The target was a putative Se/S carrier protein-like domain-containing protein from Clostridiaceae.

Target sequence: MKNMPEEESYYIAVFESKNHALQTYQHLEGLNLQQFQIIATPCKIKAGCSYSIRFDALEDLDVLIRETKRVHKKIASVYYVERTNRIRSFKKIKII

Starting nanobody sequence: EVQLVESGGGLVQAGGSLRLSCVASGISDTFLLAAWYRQPPGNERDWVATIKISRTRYADSVKGRFTVSRDNAKNTLYLQMNSLEPEDTATYYCWDVLNGIWGQGTLVTVSS

Predicted structure:
Amino acid sequence: MKNMPEEESYYIAVFESKNHALQTYQHLEGLNLQQFQIIATPCKIKAGCSYSIRFDALEDLDVLIRETKRVHKKIASVYYVERTNRIRSFKKIKII
Amino acid sequence: EVQLVESGGGLVQAGGSLRLSCVASGISDTFLLAAWYRQPPGNERDWVATIKISRTRYADSVKGRFTVSRDNAKNTLYLQMNSLEPEDTATYYCWDVLNGIWGQGTLVTVSS
């Protein structure tokens, strides 16, 4: 049966501020790290307009953490996002 | 209380094999999205492998040598490590990503 809804999963990193997200993204762009995307922070996570960084593979989390530290910015939280049948679920993940 | 407990670490000669186990207690539906990480002595944590439902991904340095698997009946995540090399020496951690739980780590030492 091929009527199953498409499944999409990814990660988003929410930063301490909009400026932290934008400056970190500019740094990643300067390194040609194309696996990272700047997005609007979903309203279900944080009220108000802000930016977050999306990535699709768990292995890129350590790259993001390292590069964020190098530019003296701070990630506030990371979420696993899964979208099934137009419904998005957000699960905060615990980073060690 | 929810816990992950790794076991199977130890001292092994280069070229040898070990199987690590990560047993979950206190929850159901474990290891739907899970990962193995390792931390070599004095170095940063490295990603080793991810399993999501039935799909697996591996770090380039371990492809063809390591295999992650899951036994749902036993709530256990496994890491089969073959053709071990001294650079595989590290503390290995399992992570149940969706349940937000890390294990305590098990030390693997590979000698020449």

All structures here, and all judgments of whether an edit strengthened, weakened or maintained binding, were computed rather than measured.

The first design carried Ile53Gly in the nanobody's CDR2 (numbered sequentially along the chain), and it was expected to be a stronger binder than the starting sequence. Neither the isoleucine nor the glycine kept up any contact with the target, so the contacts did not explain the gain. Glycine allows backbone shapes that a branched residue resists, which may have helped the loop settle. This design became the parent sequence, the base for further edits.

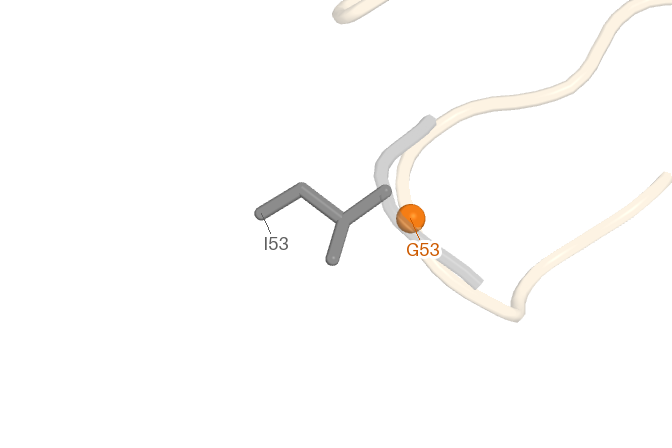
Ile53Gly, with the old side chain in gray and the new in orange; target residues are blue in close-ups, but none is near enough to appear here. Each close-up shows one of several predicted models, with close polar atoms joined by dashes; the description keeps to bonds found in a majority of the models.

Gly100Trp, in CDR3, gave a design expected to be a much weaker binder than the parent sequence. The glycine had only grazed the target's Lys94, and with tryptophan in its place the nanobody could not be positioned reliably on the target. There may have been too little room for so large a ring system. The edit was dropped.

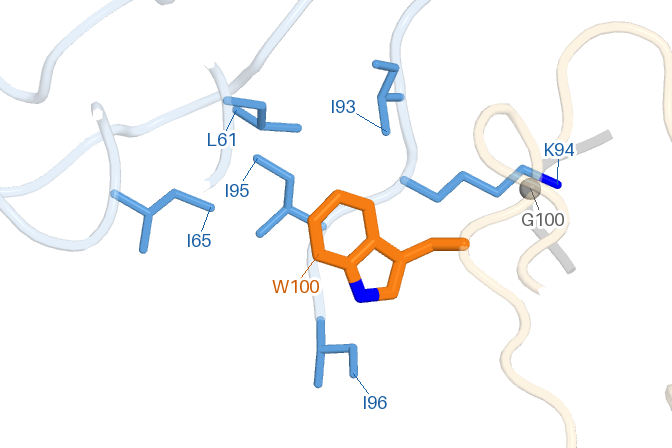
Gly100Trp among target residues Leu61, Ile65 and Ile93 through Ile96.

With Leu33Ile in CDR1, the nanobody was expected to be a weaker binder. Leu33 had rested against the target's Tyr11 and Tyr80, whereas the isoleucine version had no dependable predicted placement. The two side chains are equal in size and similarly hydrophobic, but isoleucine branches closer to the backbone, so shape probably mattered against these aromatic rings. Leucine stayed.

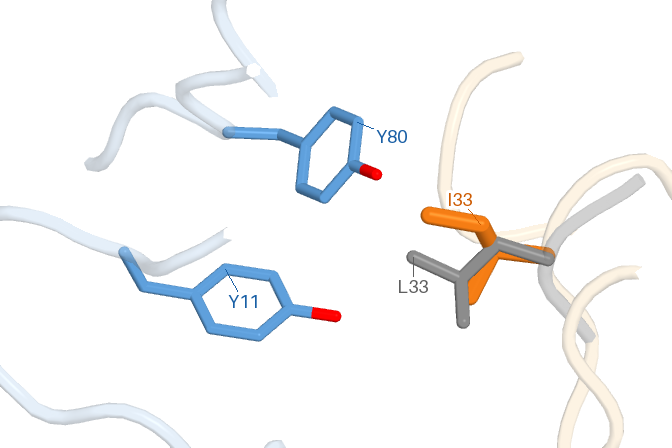
Leu33Ile beside the target's Tyr11 and Tyr80.

Leu33Phe put an aromatic ring at the same position, and a much weaker binder was expected. Leucine's packing against target Tyr11 and Tyr80 again gave way to an uncertain complex. Phenylalanine often pairs well with tyrosines, but here it was plausibly too large or too rigid for the space that leucine filled. The parent sequence was unchanged.

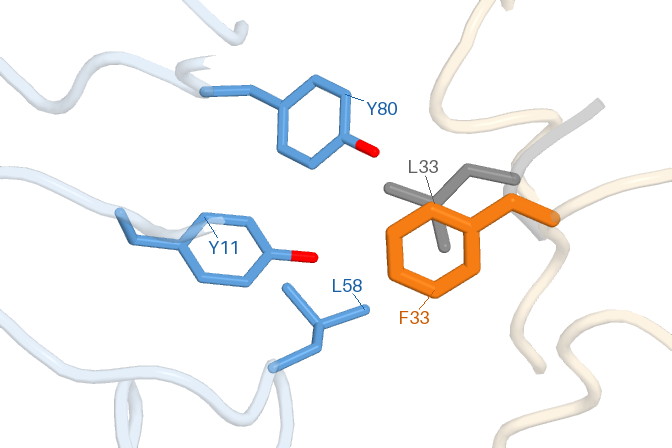
Leu33Phe with target residues Tyr11, Leu58 and Tyr80.

Back in CDR3, Gly100Ser was expected to make a stronger binder. Where glycine had merely brushed the target's Lys94, serine packed against that residue and hydrogen-bonded to its backbone. The binder's Arg45 and Trp102 also gained hydrogen bonds to the target backbone, at Ile95 and Lys94 respectively, although Leu33 lost its contact with target Tyr11. A small hydroxyl-bearing side chain seemed well suited to this accessible stretch of main chain, and Ser100 joined the parent sequence.

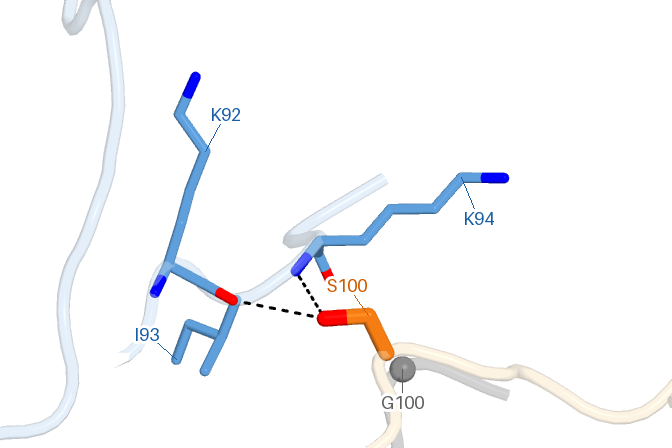
Gly100Ser next to the target's Lys92, Ile93 and Lys94.

The next design combined Val97Tyr, Leu98Thr and Ser100Phe, all in CDR3, and was expected to be a much weaker binder. In the parent sequence, Val97 had leaned on target Ile93, Leu98 had lain against target Tyr80 and Lys91, and Ser100 had bonded to the backbone of target Lys94. No trustworthy arrangement emerged for the variant. The new rings may have crowded the interface, but the blame could not be assigned to any one edit, and none was kept.

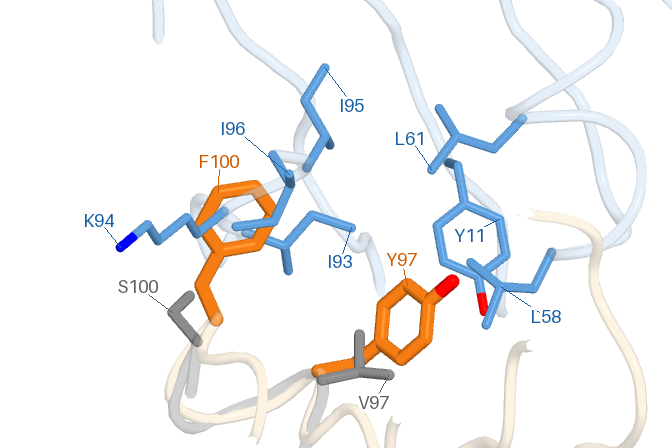
Ser100Phe and Val97Tyr laid onto the earlier design's pose, with target residues Tyr11, Leu58, Leu61 and Ile93 through Ile96.

Trp95Gly removed a large side chain from the base of CDR3, and the result was expected to be a stronger binder. The tryptophan had touched the target's Leu58, Leu61, Ile93 and Lys94 and hydrogen-bonded to the Lys94 backbone, while glycine made no lasting contact.

The new contacts appeared in the framework. The binder's Tyr37 now packed against target Ile95, and its Arg45 against target Ile95 and Ile96, though the arginine gave up its hydrogen bond to the Ile95 backbone. Removing the bulk apparently let the target's hydrophobic C-terminal end settle against the nanobody's framework. Gly95 was carried forward.

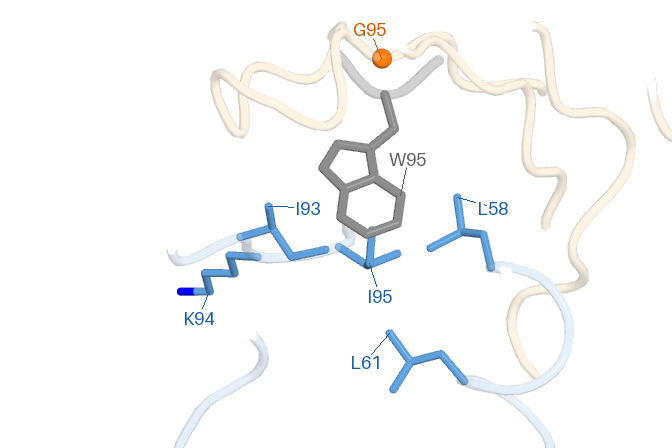
Trp95Gly with the target's Leu58, Leu61, Ile93, Lys94 and Ile95.

Ser100Gly restored the original residue in this new background and was expected to yield a weaker binder. Serine's packing and hydrogen bond at target Lys94 shrank to a glancing contact, and the binder's Val97 lost its hold on target Leu58. This suggested that serine remained useful even with the nearby tryptophan gone, and it stayed in the parent sequence.

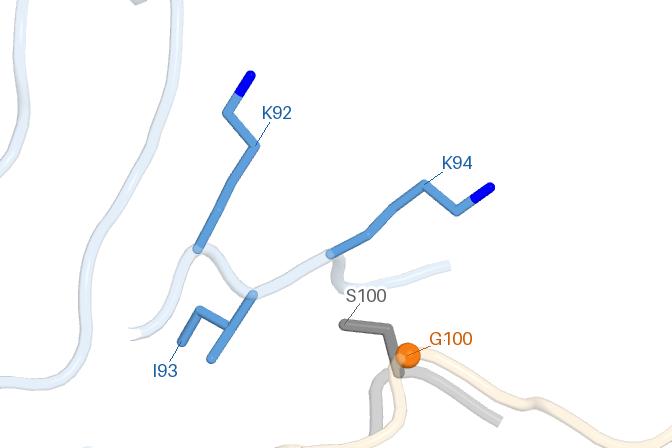
Ser100Gly alongside target residues Lys92, Ile93 and Lys94.

Leu32Lys in CDR1 arrived together with Leu98Val and Asn99Lys in CDR3, in a design expected to be a stronger binder. Leu32 had had no regular partner, but Lys32 formed a salt bridge with the target's Glu82. Val98 kept leucine's contact with target Tyr80 and added one with Lys91, which Asn99 had only skimmed. Lys99 had no persistent contact of its own.

Elsewhere, the binder's Arg45 moved its hydrogen bond from the backbone of target Ile96 to that of Ile95 and stopped packing against Ile96, while Ser100 lost its packing against target Lys94. Charge pairing and a better fit for valine were both plausible contributors, though their effects could not be separated here. All three edits entered the parent sequence.

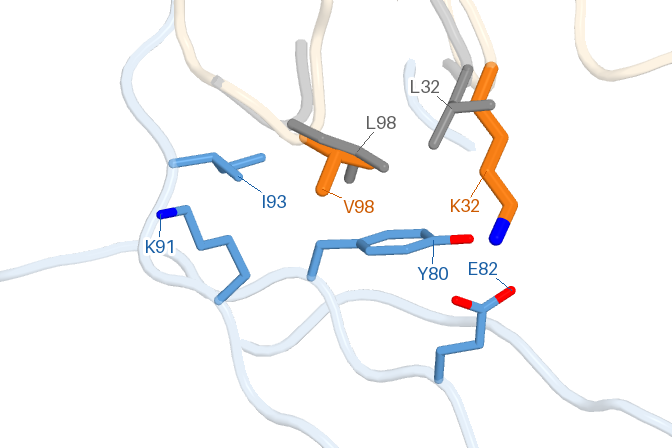
Leu98Val and Leu32Lys with the target's Tyr80, Glu82, Lys91 and Ile93.

After Lys32Tyr, the nanobody was expected to be about as strong a binder as before. The salt bridge to target Glu82 disappeared, leaving tyrosine in faint contact with target Glu7, and the binder's Arg45 lost its bond to the backbone of target Ile95. That these losses cost so little suggested the salt bridge was not essential, as is often true of charge pairs exposed to water. With no gain on offer, Lys32 remained.

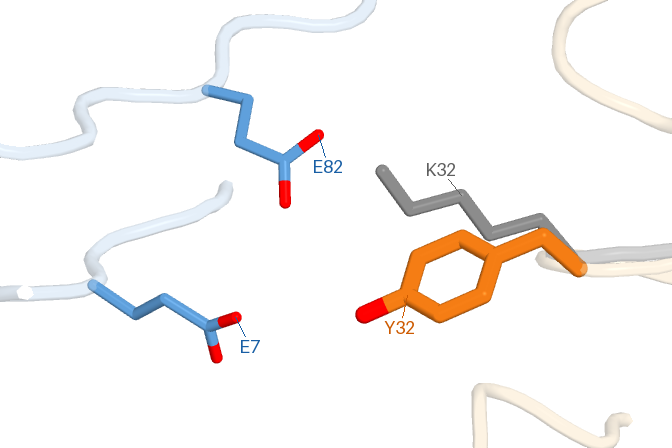
Lys32Tyr near target residues Glu7 and Glu82.

Ser100Tyr was expected to produce a much weaker binder. Serine had hydrogen-bonded to the backbone of target Lys94, but the tyrosine variant found no convincing position on the target. Tyrosine also has a hydroxyl, though at the far end of a bulky ring. As with tryptophan at this position, size was the likely obstacle, and the edit was discarded.

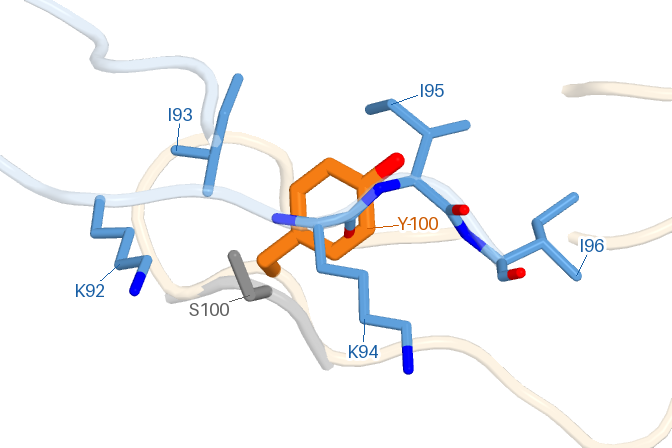
Ser100Tyr superimposed on the earlier design's pose, with target residues Lys92 through Ile96.

A design with Ala35Val, at the end of CDR1, was expected to be a much weaker binder. Alanine had scarcely reached the target's Leu58, and valine packed against it. The binder's Val97 also gained contact with target Ile93, and Arg45 shifted its hydrogen bond from the backbone of target Ile95 to that of Ile96. However, the binder's Tyr37 came away from target Ile96, and its Val98 from target Lys91. The extra bulk may have bought a local contact at the expense of the wider fit, so alanine was retained.

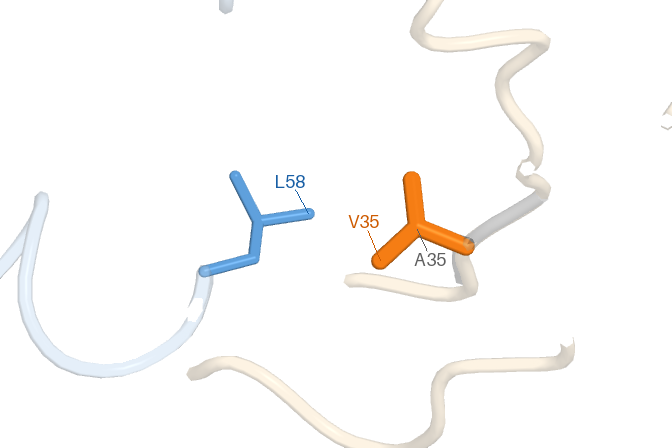
Ala35Val and the target's Leu58.

Val97Thr swapped a methyl group for a hydroxyl in CDR3, and the expectation was a much weaker binder. Valine had sat against the target's Leu58, while the threonine version could not be placed with any certainty. Because the two residues have nearly the same shape, polarity was the likeliest cause: burying a hydroxyl against a leucine strips away its water without supplying a hydrogen-bond partner. Val97 was kept.

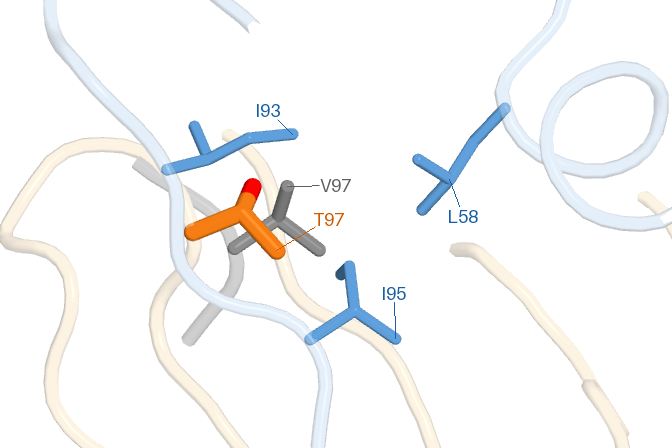
Val97Thr with target residues Leu58, Ile93 and Ile95.

Leu33Tyr, Thr50Phe and Val98Asp, one in each CDR, together made a design expected to be a much weaker binder. Leu33 and Val98 had both pressed against target Tyr80, with Val98 also meeting target Lys91, and Thr50 had lightly touched target Leu58. The new complex was too uncertain for its contacts to be read. Added bulk at positions 33 and 50, or a charge on the packing surface at 98, could each have been responsible. The parent sequence took none of them.

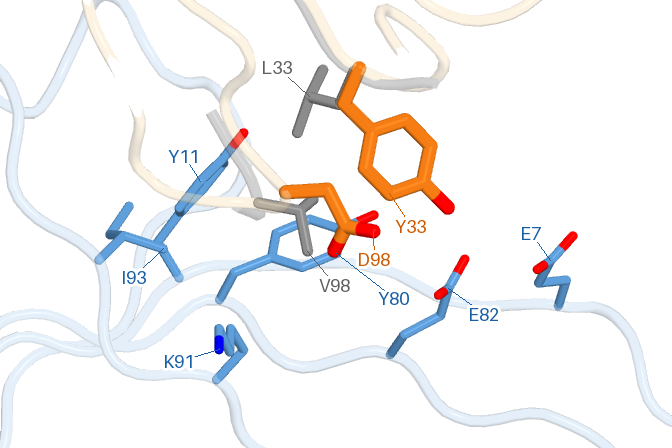
Leu33Tyr and Val98Asp laid onto the earlier design's pose, with the target's Glu7, Tyr11, Tyr80, Glu82, Lys91 and Ile93.

With Ser100Asn, a weaker binder was expected. Asparagine preserved the hydrogen bond to the backbone of target Lys94 and added packing against Ile93 and Lys94. The binder's Arg45 and Val97 also picked up contacts with target Ile96 and Ile93, respectively. The contacts therefore did not account for the decline, although the larger amide may have been more costly to bury. Serine was left in place.

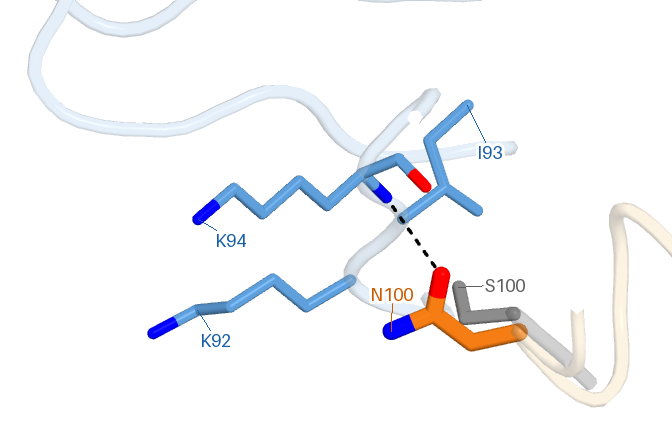
Ser100Asn beside the target's Lys92, Ile93 and Lys94.

Ser100Ala removed just the hydroxyl and was expected to give a weaker binder. Alanine made only marginal contact with target Lys92, Ile93 and Lys94, and the hydrogen bond to the Lys94 backbone was gone. The binder's Arg45 also lost its bond to the backbone of target Ile95, while Val97 gained packing against target Ile93. Together with the glycine result, this implied that serine offered more than small size. The edit was not adopted.

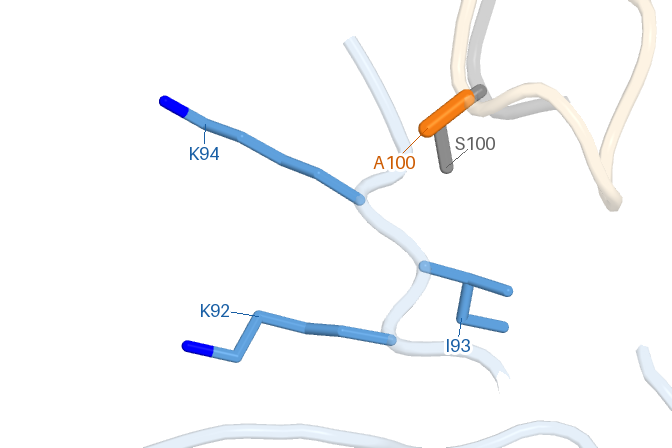
Ser100Ala with target residues Lys92, Ile93 and Lys94.

The design carrying Val97Leu was expected to be a much weaker binder. Valine had nestled against target Leu58, but with leucine no reliable binding geometry was predicted. Leucine is hydrophobic too, only longer and differently branched, so this result and the threonine one suggested that position 97 needed to be both compact and nonpolar. The parent sequence stood.

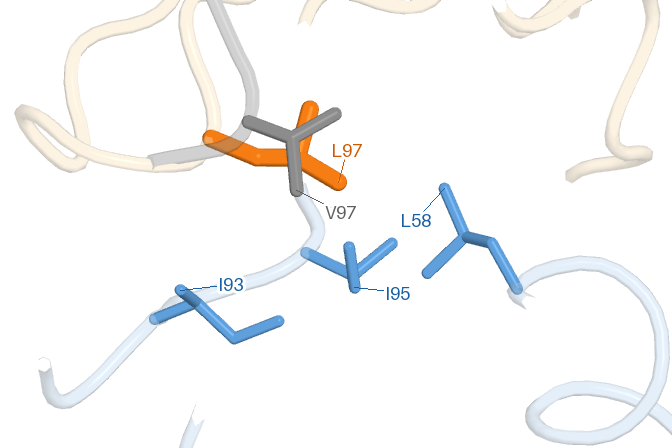
Val97Leu among the target's Leu58, Ile93 and Ile95.

The best design overall carried Leu32Lys, Ile53Gly, Trp95Gly, Leu98Val, Asn99Lys and Gly100Ser. It was expected to be a much stronger binder than the starting nanobody, and its interface was predicted with confidence.

Final sequence: EVQLVESGGGLVQAGGSLRLSCVASGISDTFKLAAWYRQPPGNERDWVATIKGSRTRYADSVKGRFTVSRDNAKNTLYLQMNSLEPEDTATYYCGDVVKSIWGQGTLVTVSS

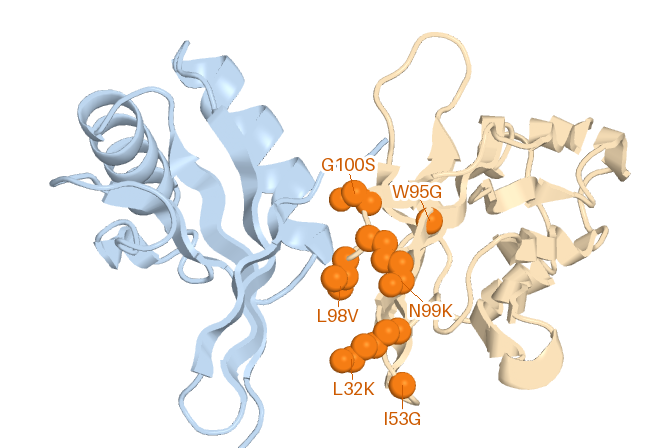
The whole final complex, with the target in pale blue, the binder in pale orange and the side chains that differ from the start as orange spheres.

Against this target, the predictions favored a nanobody that used its framework as well as its loops. The binder's Tyr37, Arg45, Tyr93 and Trp102 gathered around the target's C-terminal Ile95 and Ile96, while Arg45, Ser100 and Trp102 hydrogen-bonded to the target backbone at Lys94 or Ile95. Acidic residues on the target's helix were met by arginines, with binder Arg45 pairing with Asp62 and binder Arg57 with Glu59. The binder's Trp47 also lay against Glu59, and its Lys52 hydrogen-bonded to target Ser9 and Tyr80. Apart from position 100, these residues were never edited, so their value rested on modelled contacts alone.

In the loops, the predictions preferred modest, closely fitting side chains: leucine at 33 against target Tyr80, valine at 97 against target Leu58, an aliphatic residue such as valine at 98 against target Tyr80 and Lys91, and serine at 100. They also favored alanine at 35 and glycine at 53 and 95, while position 32 accepted either lysine or tyrosine. The things to avoid were aromatic rings at 33 or 100, isoleucine at 33, extra bulk at 35 or 95, and a polar or longer residue at 97. A side chain that touched more of the target was no guarantee of stronger predicted binding, and leaving room for the rest of the interface often appeared to matter more.